# Greasy Middle, Charged Edge: A Nanobody Meets a YlbF Family Regulator

How do you hold a protein surface that is oily in the middle and charged around the edge? That is the problem posed by our target, a YlbF family regulator from Oceanidesulfovibrio. Aromatic and aliphatic side chains lie beside acids and a lysine, so a binder must cover the grease and still satisfy its polar neighbours.

Our binder is a nanobody, numbered sequentially along the chain rather than by an antibody scheme. Every structure and every outcome here is computed; nothing has been tested at the bench.

Target sequence: MPRSNALKTLLEDAARSVRDHETAARVALERGEKSAYLSALVAKCELLEDLPDQIDALPEEDALPGLGRAREAALSMSRRASQALSLESPFFMANLLYPEHYEEGQQNELEVLIDELFS

Starting nanobody sequence: QVQLVESGGGLVQAGGSLRLSCAVSGRQVDYPNHGWFRQAPGKEREFVATIDVLFGFTLYADSVKGRFTISRDTAKNMVFLQMNSLKIEDTALYYCAVNEGPFGGLGYREHHMDYWGQGTQVTVSS

Backbone model:
Amino acid sequence: MPRSNALKTLLEDAARSVRDHETAARVALERGEKSAYLSALVAKCELLEDLPDQIDALPEEDALPGLGRAREAALSMSRRASQALSLESPFFMANLLYPEHYEEGQQNELEVLIDELFS
Amino acid sequence: QVQLVESGGGLVQAGGSLRLSCAVSGRQVDYPNHGWFRQAPGKEREFVATIDVLFGFTLYADSVKGRFTISRDTAKNMVFLQMNSLKIEDTALYYCAVNEGPFGGLGYREHHMDYWGQGTQVTVSS
Repeated sequence: MPRSNALKTLLEDAARSVRDHETAARVALERGEKSAYLSALVAKCELLEDLPDQIDALPEEDALPGLGRAREAALSMSRRASQALSLESPFFMANLLYPEHYEEGQQNELEVLIDELFS
Repeated sequence: QVQLVESGGGLVQAGGSLRLSCAVSGRQVDYPNHGWFRQAPGKEREFVATIDVLFGFTLYADSVKGRFTISRDTAKNMVFLQMNSLKIEDTALYYCAVNEGPFGGLGYREHHMDYWGQGTQVTVSS
């Protein structure tokens, strides 16, 4: 059996990588390591900036339900990531994917998208 | 228990300057994010400026950028807001706030703040 959905796998890997970068940022913050902190946040944003291109590189043979919705969301995330990088603002980078009324323990925007498409 | 006390408000003519202070007591400066917010009569409270007290990163609302400067004195557990070129529109009750933040401690939105001061009034006259 091939994997059940290449889009799902791509988005889940991206969501996991986002969380890994955020954890690295939190660890760097706790250790007072400014350069490592910024690098982790930049890596989060660069991952999201590239996400639309990764979606476009998926095998086109698959009839992937939700591909249009996923691409639309990824473009929105990518534009915001590009803006945060351009402003060089760790505040915007850290808060990327977290809506205004986000509460700790809730899913971020990418994780919500995955559940919307594949739950 | 964490307590925040703002001071330095008052009446000032348009174009003038004021410096607000926020003293944090009850805990050390291990809250990485200190911010200033303001509420004009009849309006919702809005973000003004924030500073990361560990690394010194700052963020300003567009309406105050270039006129206001946030700074810190970590040894005294204090944060300051230097307000220059004041406008009538800057008239508001100014609040100091801090957060540990659910993520990175870099919240700049009202709902991210864990503790709030009681506010200090700034009134700008023409």

On the target, the greasy part includes Leu29, Tyr37, Pro90, Phe91, Phe92 and Ala94. Around it sit Glu22, Glu33, Lys34, Glu100 and His101. The nanobody reaches them with its second and third binding loops, CDR2 and CDR3. Each variant is compared with the parent sequence, meaning the best design so far, and replaces it only by ranking higher.

## 1. Phe103Lys

We begin in CDR3. The parent's Phe103 packs against Glu22 and Ala94 of the target, and the swap puts a lysine there.

The variant scores below the parent sequence, which stays. The model finds no settled placement for Lys103. Probably a charged, flexible chain is a poor substitute for an aromatic ring against Ala94, even with Glu22 nearby.

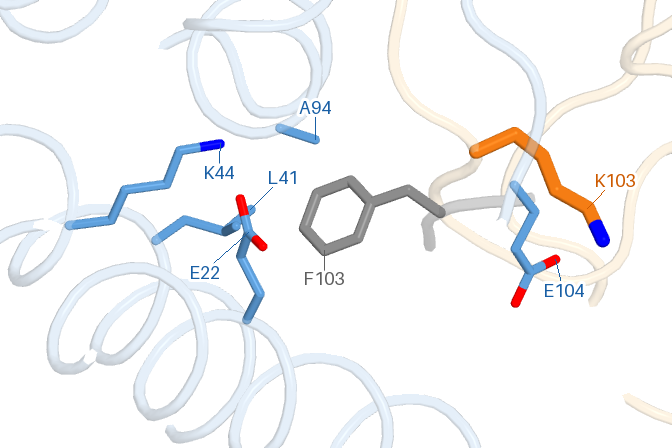
Close-up of Phe103Lys: old side chain gray, new one orange, and target Glu22, Leu41, Lys44, Ala94 and Glu104 blue. In every panel, a dashed line is a polar contact in that particular model; the text counts only contacts that most of the models share.

## 2. Pro102Ser

One residue earlier, Pro102 makes only glancing contact with target Glu104. The swap is to serine.

Predicted affinity is essentially unchanged, and the parent sequence is kept. Ser102 grazes Glu104 just as proline did, while neighbouring Phe103 loses its packing on Ala94. A residue with so little contact probably has little to lose.

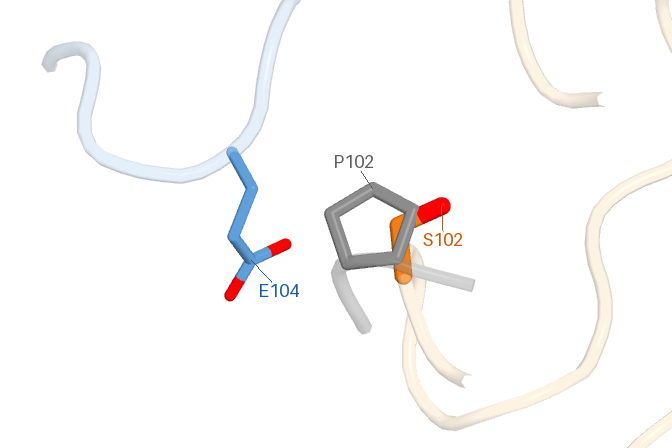
Close-up of Pro102Ser, with target Glu104.

## 3. Thr58Met

Now to CDR2, where Thr58 lightly touches target Phe91. Methionine is longer and greasier, so does it find more to hold?

By the model, this variant is less likely to bind, and the parent sequence remains. Met58 has no reliable modelled position, and the slight contact made by threonine doesn't explain the loss.

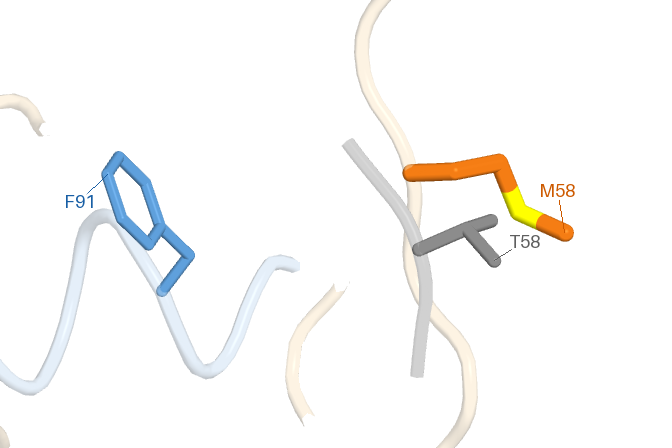
Close-up of Thr58Met, with target Phe91.

## 4. Phe57Tyr, Tyr108Met and Arg109Lys

Three swaps arrive together. Phe57 packs on target Lys34, Tyr37, Leu38, Pro90 and Phe91. Tyr108 covers Phe91, Phe92 and Asn95. Arg109 hydrogen-bonds to the backbone of Tyr98 and Pro99 and packs on Glu100.

The trio is predicted to impair binding, so the parent sequence stands. None of the new side chains is placed with confidence. All three sites were in solid contact, and nothing here separates their effects.

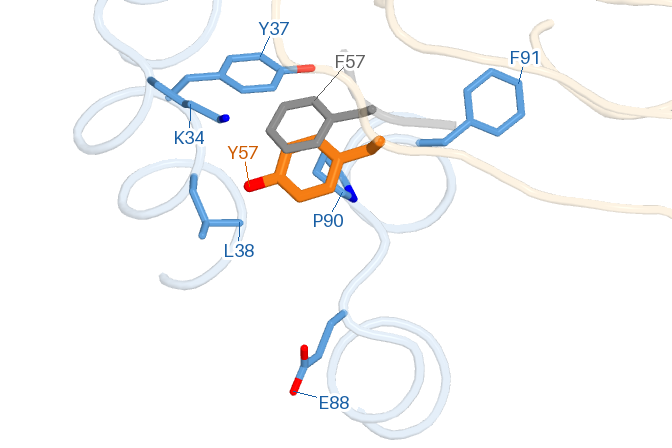
Close-up of Phe57Tyr, with target Lys34, Tyr37, Leu38, Glu88, Pro90 and Phe91.

## 5. Phe55Ile

Phe55 in CDR2 packs on Leu29, Gly32, Glu33, Lys34 and Tyr37 of the target. Isoleucine keeps the grease but gives up the ring.

Predicted affinity decreases, and the parent sequence holds its place. No dependable pose emerges for Ile55. The smaller, non-aromatic side chain probably cannot cover the same group of neighbours.

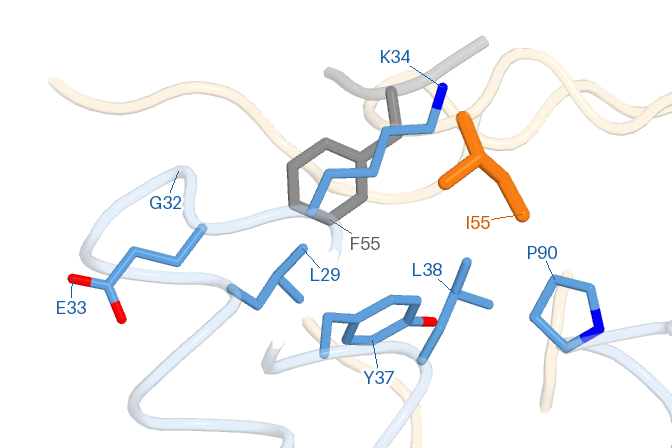
Close-up of Phe55Ile, with target Leu29, Gly32, Glu33, Lys34, Tyr37, Leu38 and Pro90.

## 6. Asp52Tyr, Phe55Trp and Phe103Ile

Another trio. Asp52 barely meets target Phe91, Phe55 has the broad contacts just described, and Phe103 packs on Glu22 and Ala94.

The variant is predicted to bind more weakly than the parent sequence, which is retained. The modelled positions of all three new residues are uncertain. Two well-packed phenylalanines change at once, so the loss can't be assigned to either, or to Tyr52.

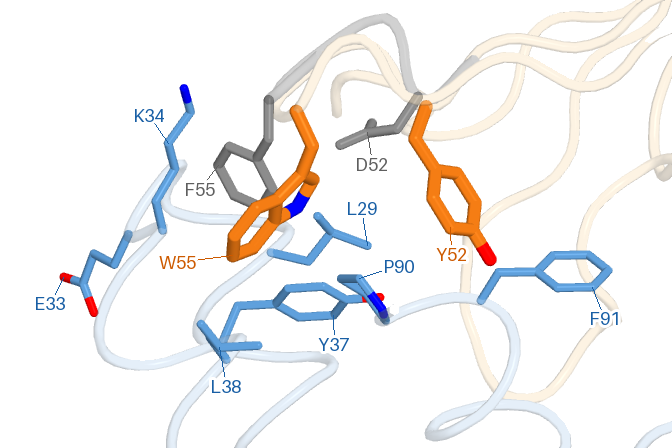
Close-up of Phe55Trp and Asp52Tyr, with target Leu29, Glu33, Lys34, Tyr37, Leu38, Pro90 and Phe91.

## 7. Tyr108Ile

Here Tyr108 changes alone. In the parent it packs on target Phe91, Phe92 and Asn95; the swap replaces its ring with a branched aliphatic chain.

The variant ranks lower in predicted binding, and the parent sequence goes on. Where Ile108 would sit remains unclear. Losing an aromatic surface beside two target phenylalanines is a likely cause.

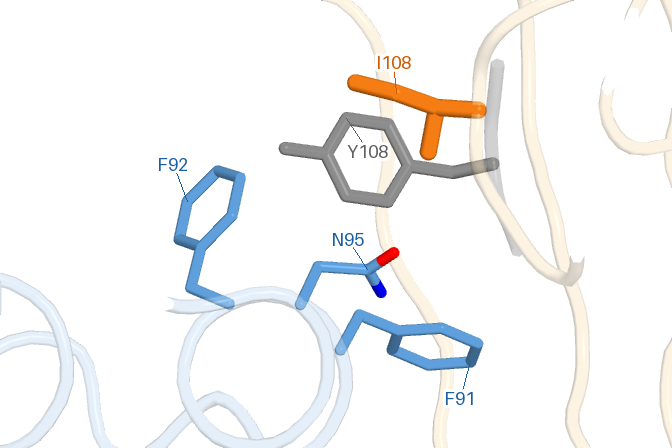
Close-up of Tyr108Ile, the variant laid onto the earlier design's pose, with target Phe91, Phe92 and Asn95.

## 8. Leu59Val, Gly107Leu and Tyr108Trp

Leu59 packs on target Phe91 and Phe92, Gly107 just brushes Asn95, and Tyr108 touches all three. The swaps shorten the first side chain and enlarge the other two.

This combination scores below the parent sequence, so nothing carries forward. The new side chains have no trustworthy placement. Trp108 keeps an aromatic ring, but its effect is tangled with the other two changes.

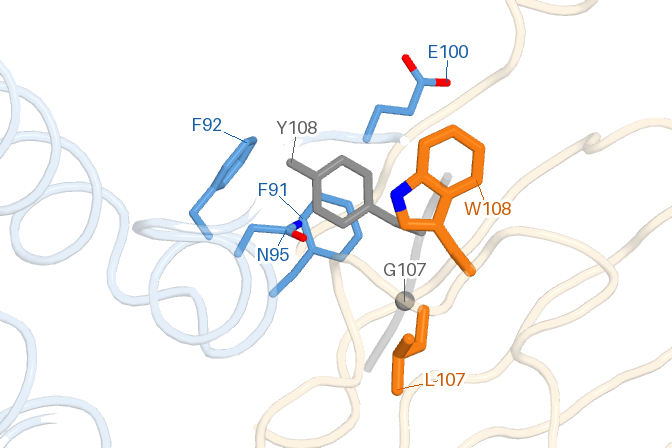
Close-up of Tyr108Trp and Gly107Leu, with target Phe91, Phe92, Asn95 and Glu100.

## 9. Leu54Phe, Arg109Ala and His111Leu

Leu54 packs on target Leu29. Arg109 bonds to the backbone of Tyr98 and Pro99 and packs on Glu100, while His111 hydrogen-bonds to and packs on His101.

Binding is less likely, by the model, and the parent sequence survives. The prediction can't fix the new residues in place. Alanine and leucine cannot make the side-chain hydrogen bonds of arginine and histidine, which may contribute, though the three effects are unseparated.

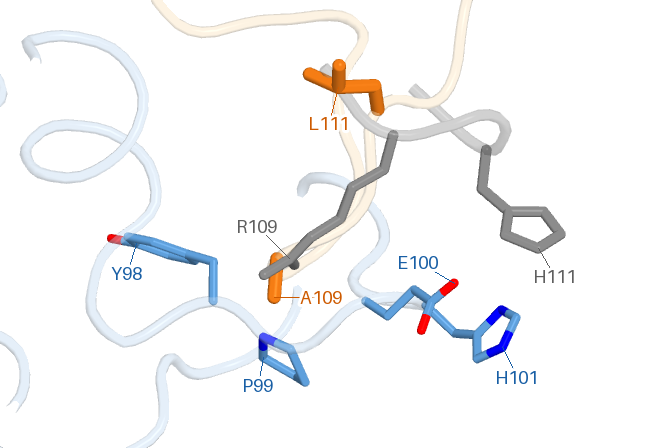
Close-up of Arg109Ala and His111Leu, the variant laid onto the earlier design's pose, with target Tyr98, Pro99, Glu100 and His101.

## 10. Gly104Phe

Gly104 sits in CDR3, barely in reach of target Leu29 and Tyr37. The swap gives this bare position a large aromatic side chain.

Predicted affinity increases, and Phe104 joins the parent sequence. It packs on Glu22, Arg26, Leu41 and Ala94, and its backbone hydrogen-bonds to Tyr37. The likely gain is size: a side chain now reaches surface that glycine could not.

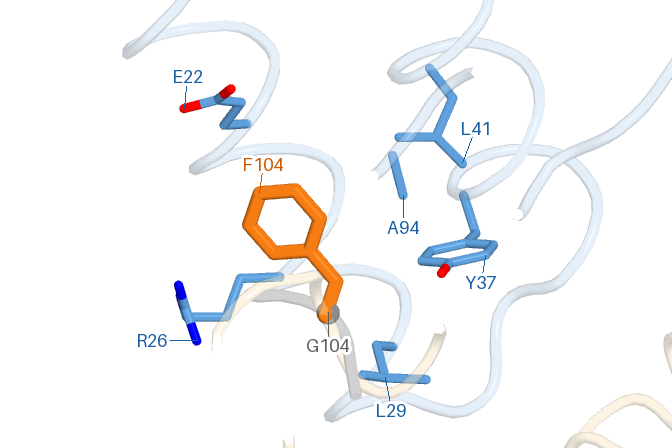
Close-up of Gly104Phe, with target Glu22, Arg26, Leu29, Tyr37, Leu41 and Ala94.

## 11. Asp52Leu and Gly105Pro

Asp52 only skims target Phe91, and Gly105 has no steady contact. The pair of swaps removes a charge and stiffens a glycine.

The variant is predicted to bind more tightly, and both changes carry forward. Leu52 packs on Tyr37; Pro105 packs on Asn95, Tyr98 and Tyr102. Some older contacts go, including Phe57 on Phe91. Added greasy contact may help, but the two swaps share the credit.

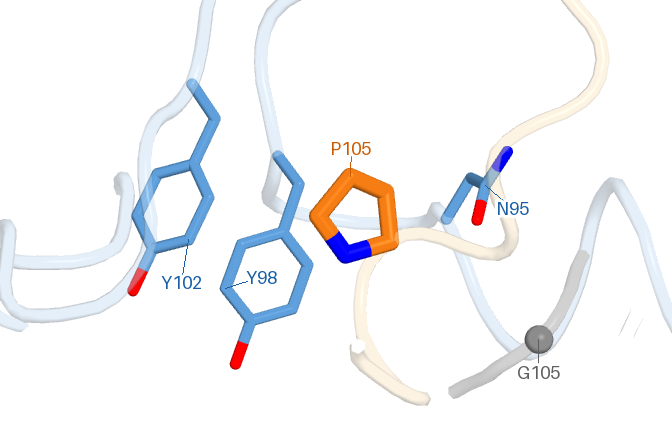
Close-up of Gly105Pro, the old binder laid onto the new pose, with target Asn95, Tyr98 and Tyr102.

## 12. Arg109Ser

In the current parent, Arg109 packs on target Glu100 and forms a salt bridge with it. Serine is short and uncharged.

Predicted binding drops sharply, and the parent sequence stays. Ser109 still hydrogen-bonds to the backbone of Glu100, and Pro105 and Leu106 pick up contacts nearby. These evidently don't compensate, and the missing positive charge is the probable reason.

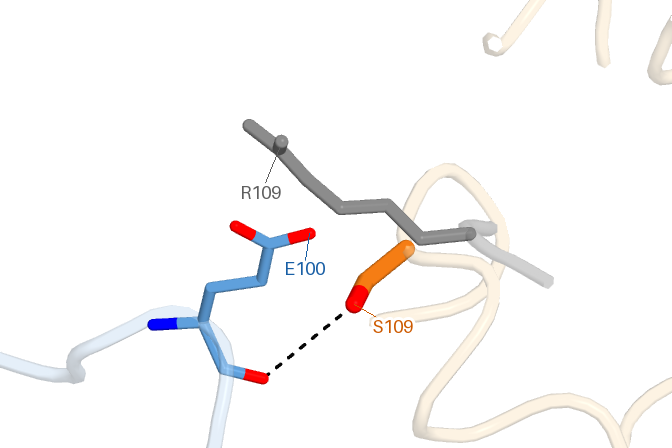
Close-up of Arg109Ser, with target Glu100.

## 13. Ile51Ser, Leu59Met and Tyr108Trp

Ile51 grazes target Phe91, Leu59 packs on Phe91 and Phe92, and Tyr108 now packs on Phe91 alone.

The trio falls far below the parent sequence, which is unchanged. Ser51 has no steady contact, Met59 keeps Phe91 but loses Phe92, and Trp108 still packs on Phe91. Less greasy cover may be part of the story, but no single swap can be blamed.

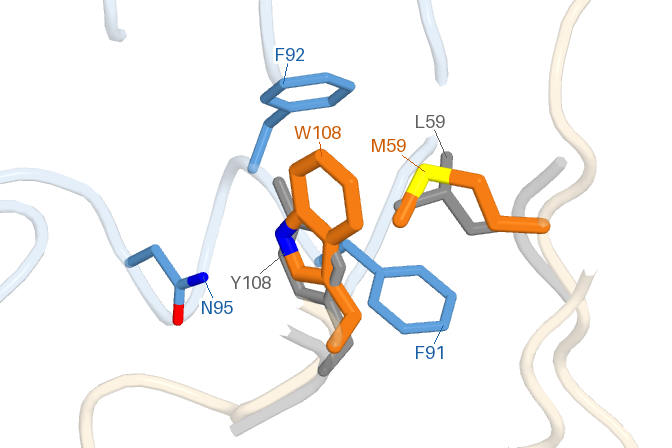
Close-up of Leu59Met and Tyr108Trp, with target Phe91, Phe92 and Asn95.

## 14. Pro105Arg

Pro105 packs on target Asn95, Tyr98 and Tyr102. Arginine brings length and charge.

The model sees virtually no difference, so the parent sequence keeps proline. Arg105 hydrogen-bonds to the backbone of Tyr102 instead, while Phe103 and Phe104 shift their contacts. One polar interaction seems to offset the lost packing.

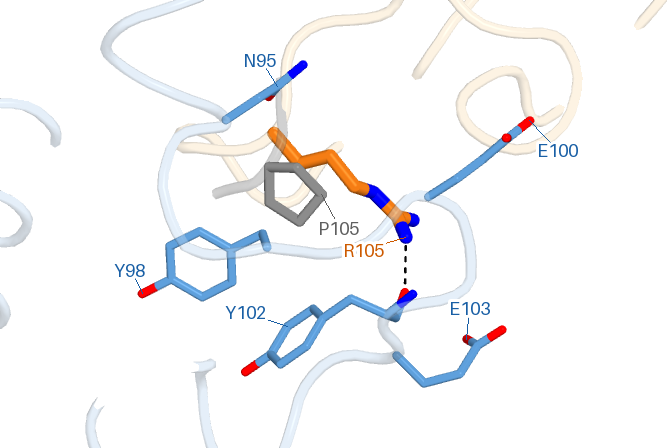
Close-up of Pro105Arg, with target Asn95, Tyr98, Glu100, Tyr102 and Glu103.

## 15. Tyr31Gly, Pro102Ala and Leu106Ser

Tyr31, in CDR1, has no steady target contact. Pro102 packs on target Glu104. Leu106 packs on Phe91 and Ala94, and its backbone hydrogen-bonds to Asn95.

The trio is predicted to improve binding, and all three swaps enter the parent sequence. Ser106 keeps only faint contact with Phe91 and Asn95, and Ala102 brushes Leu29. Meanwhile Leu52 and Phe57 now pack on Phe91, and Tyr108 on Phe92. Perhaps a smaller residue 106 leaves room for them, but the swaps weren't tried separately.

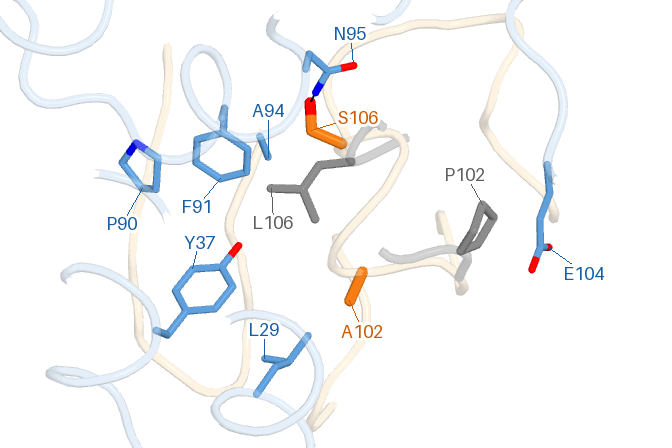
Close-up of Leu106Ser and Pro102Ala, with target Leu29, Tyr37, Pro90, Phe91, Ala94, Asn95 and Glu104.

## 16. Phe55Tyr

Back to Phe55, which packs on target Leu29, Gly32, Glu33, Lys34 and Tyr37, with a backbone hydrogen bond to Lys34. Tyrosine keeps the ring and adds one hydroxyl.

The variant is predicted to bind much more weakly, and the parent sequence remains. Tyr55 has no well-defined modelled pose. The added polar group probably sits badly in a contact that phenylalanine fills.

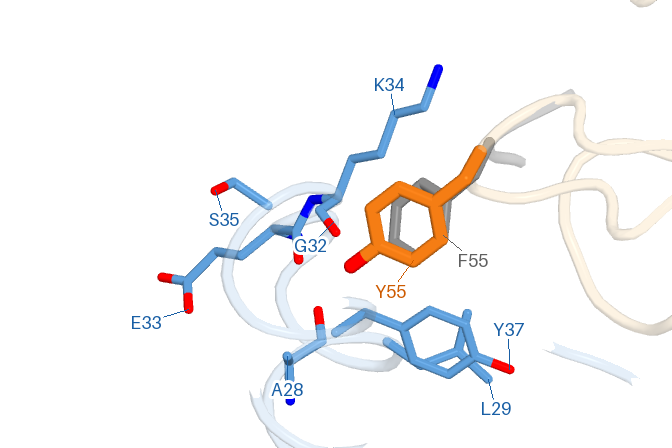
Close-up of Phe55Tyr, the variant laid onto the earlier design's pose, with target Ala28, Leu29, Gly32, Glu33, Lys34, Ser35 and Tyr37.

## 17. Phe104Lys

Phe104 now packs on target Glu22, Ala94 and Tyr98. The swap exchanges its ring for a long, charged chain.

Predicted affinity holds about level, and the parent sequence retains phenylalanine. Lys104 barely touches target Glu104. So little contact doesn't explain why the ranking holds.

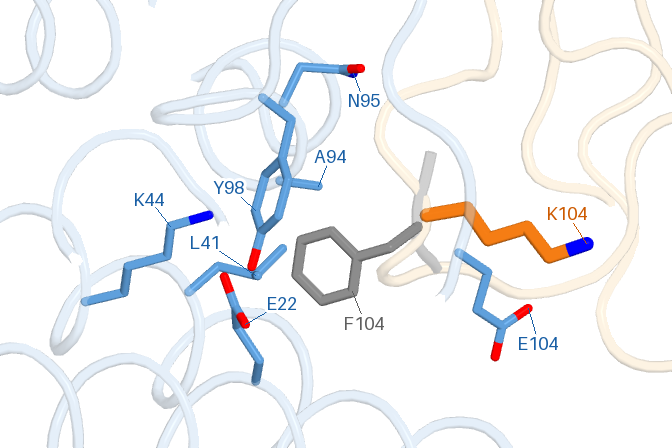
Close-up of Phe104Lys, with target Glu22, Leu41, Lys44, Ala94, Asn95, Tyr98 and Glu104.

## 18. Ser106Ala and Tyr108Arg

Ser106 faintly touches target Phe91 and Asn95, while Tyr108 packs on Phe91, Phe92 and Asn95.

The pair scores far below the parent sequence, so neither swap is kept. Both new residues lack a convincing placement. A charged arginine facing two phenylalanines is a plausible culprit, though Ala106 changed with it.

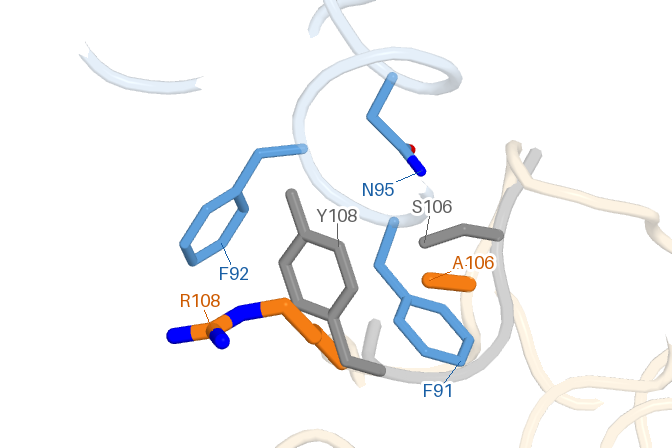
Close-up of Tyr108Arg and Ser106Ala, with target Phe91, Phe92 and Asn95.

## The design that remains

The best design is the parent sequence as it stood after variant 15. It carries Tyr31Gly, Asp52Leu, Pro102Ala, Gly104Phe, Gly105Pro and Leu106Ser. It ranks far above the start in predicted binding, with moderate confidence in its interface.

Final nanobody sequence: QVQLVESGGGLVQAGGSLRLSCAVSGRQVDGPNHGWFRQAPGKEREFVATILVLFGFTLYADSVKGRFTISRDTAKNMVFLQMNSLKIEDTALYYCAVNEGAFFPSGYREHHMDYWGQGTQVTVSS

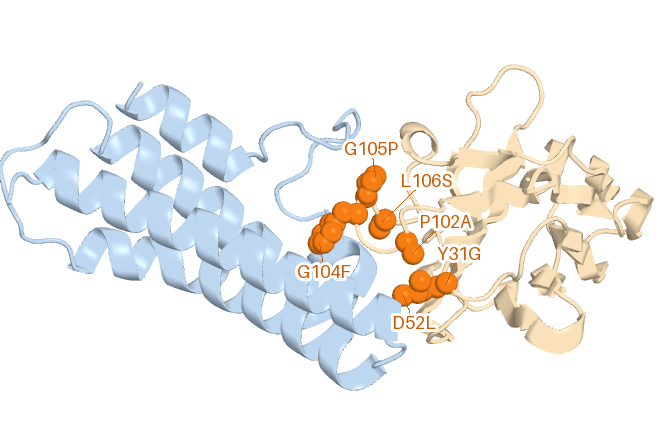
The whole final complex, target pale blue and binder pale orange, with side chains that differ from the start as orange spheres.

## What this target wants from a binder

The predictions favor an aromatic and aliphatic core. Phe55 is the most exacting position: isoleucine and tyrosine each lose alone, and tryptophan loses in a trio. Tyr108 suits target Phe91 and Phe92; isoleucine fails alone, while methionine, tryptophan and arginine fail only in company. Phe57 and Leu59 cover the same greasy patch, but their replacements were never isolated. Keep Phe103 over lysine, and Thr58 over methionine.

At the charged edge, keep Arg109 for Glu100: serine alone costs a great deal. His111 contacts His101, though its own importance is unproven.

Other positions are more forgiving. Position 104 gains from phenylalanine over glycine, yet lysine later matches it. Proline and arginine are nearly equal at 105. Leu52 and Ser106 belong to winning combinations, so their individual worth is open.

Avoid trimming or adding polarity at Phe55, losing the ring at Tyr108, or removing the charge at Arg109. All of this is advice from a model, still waiting for an experiment.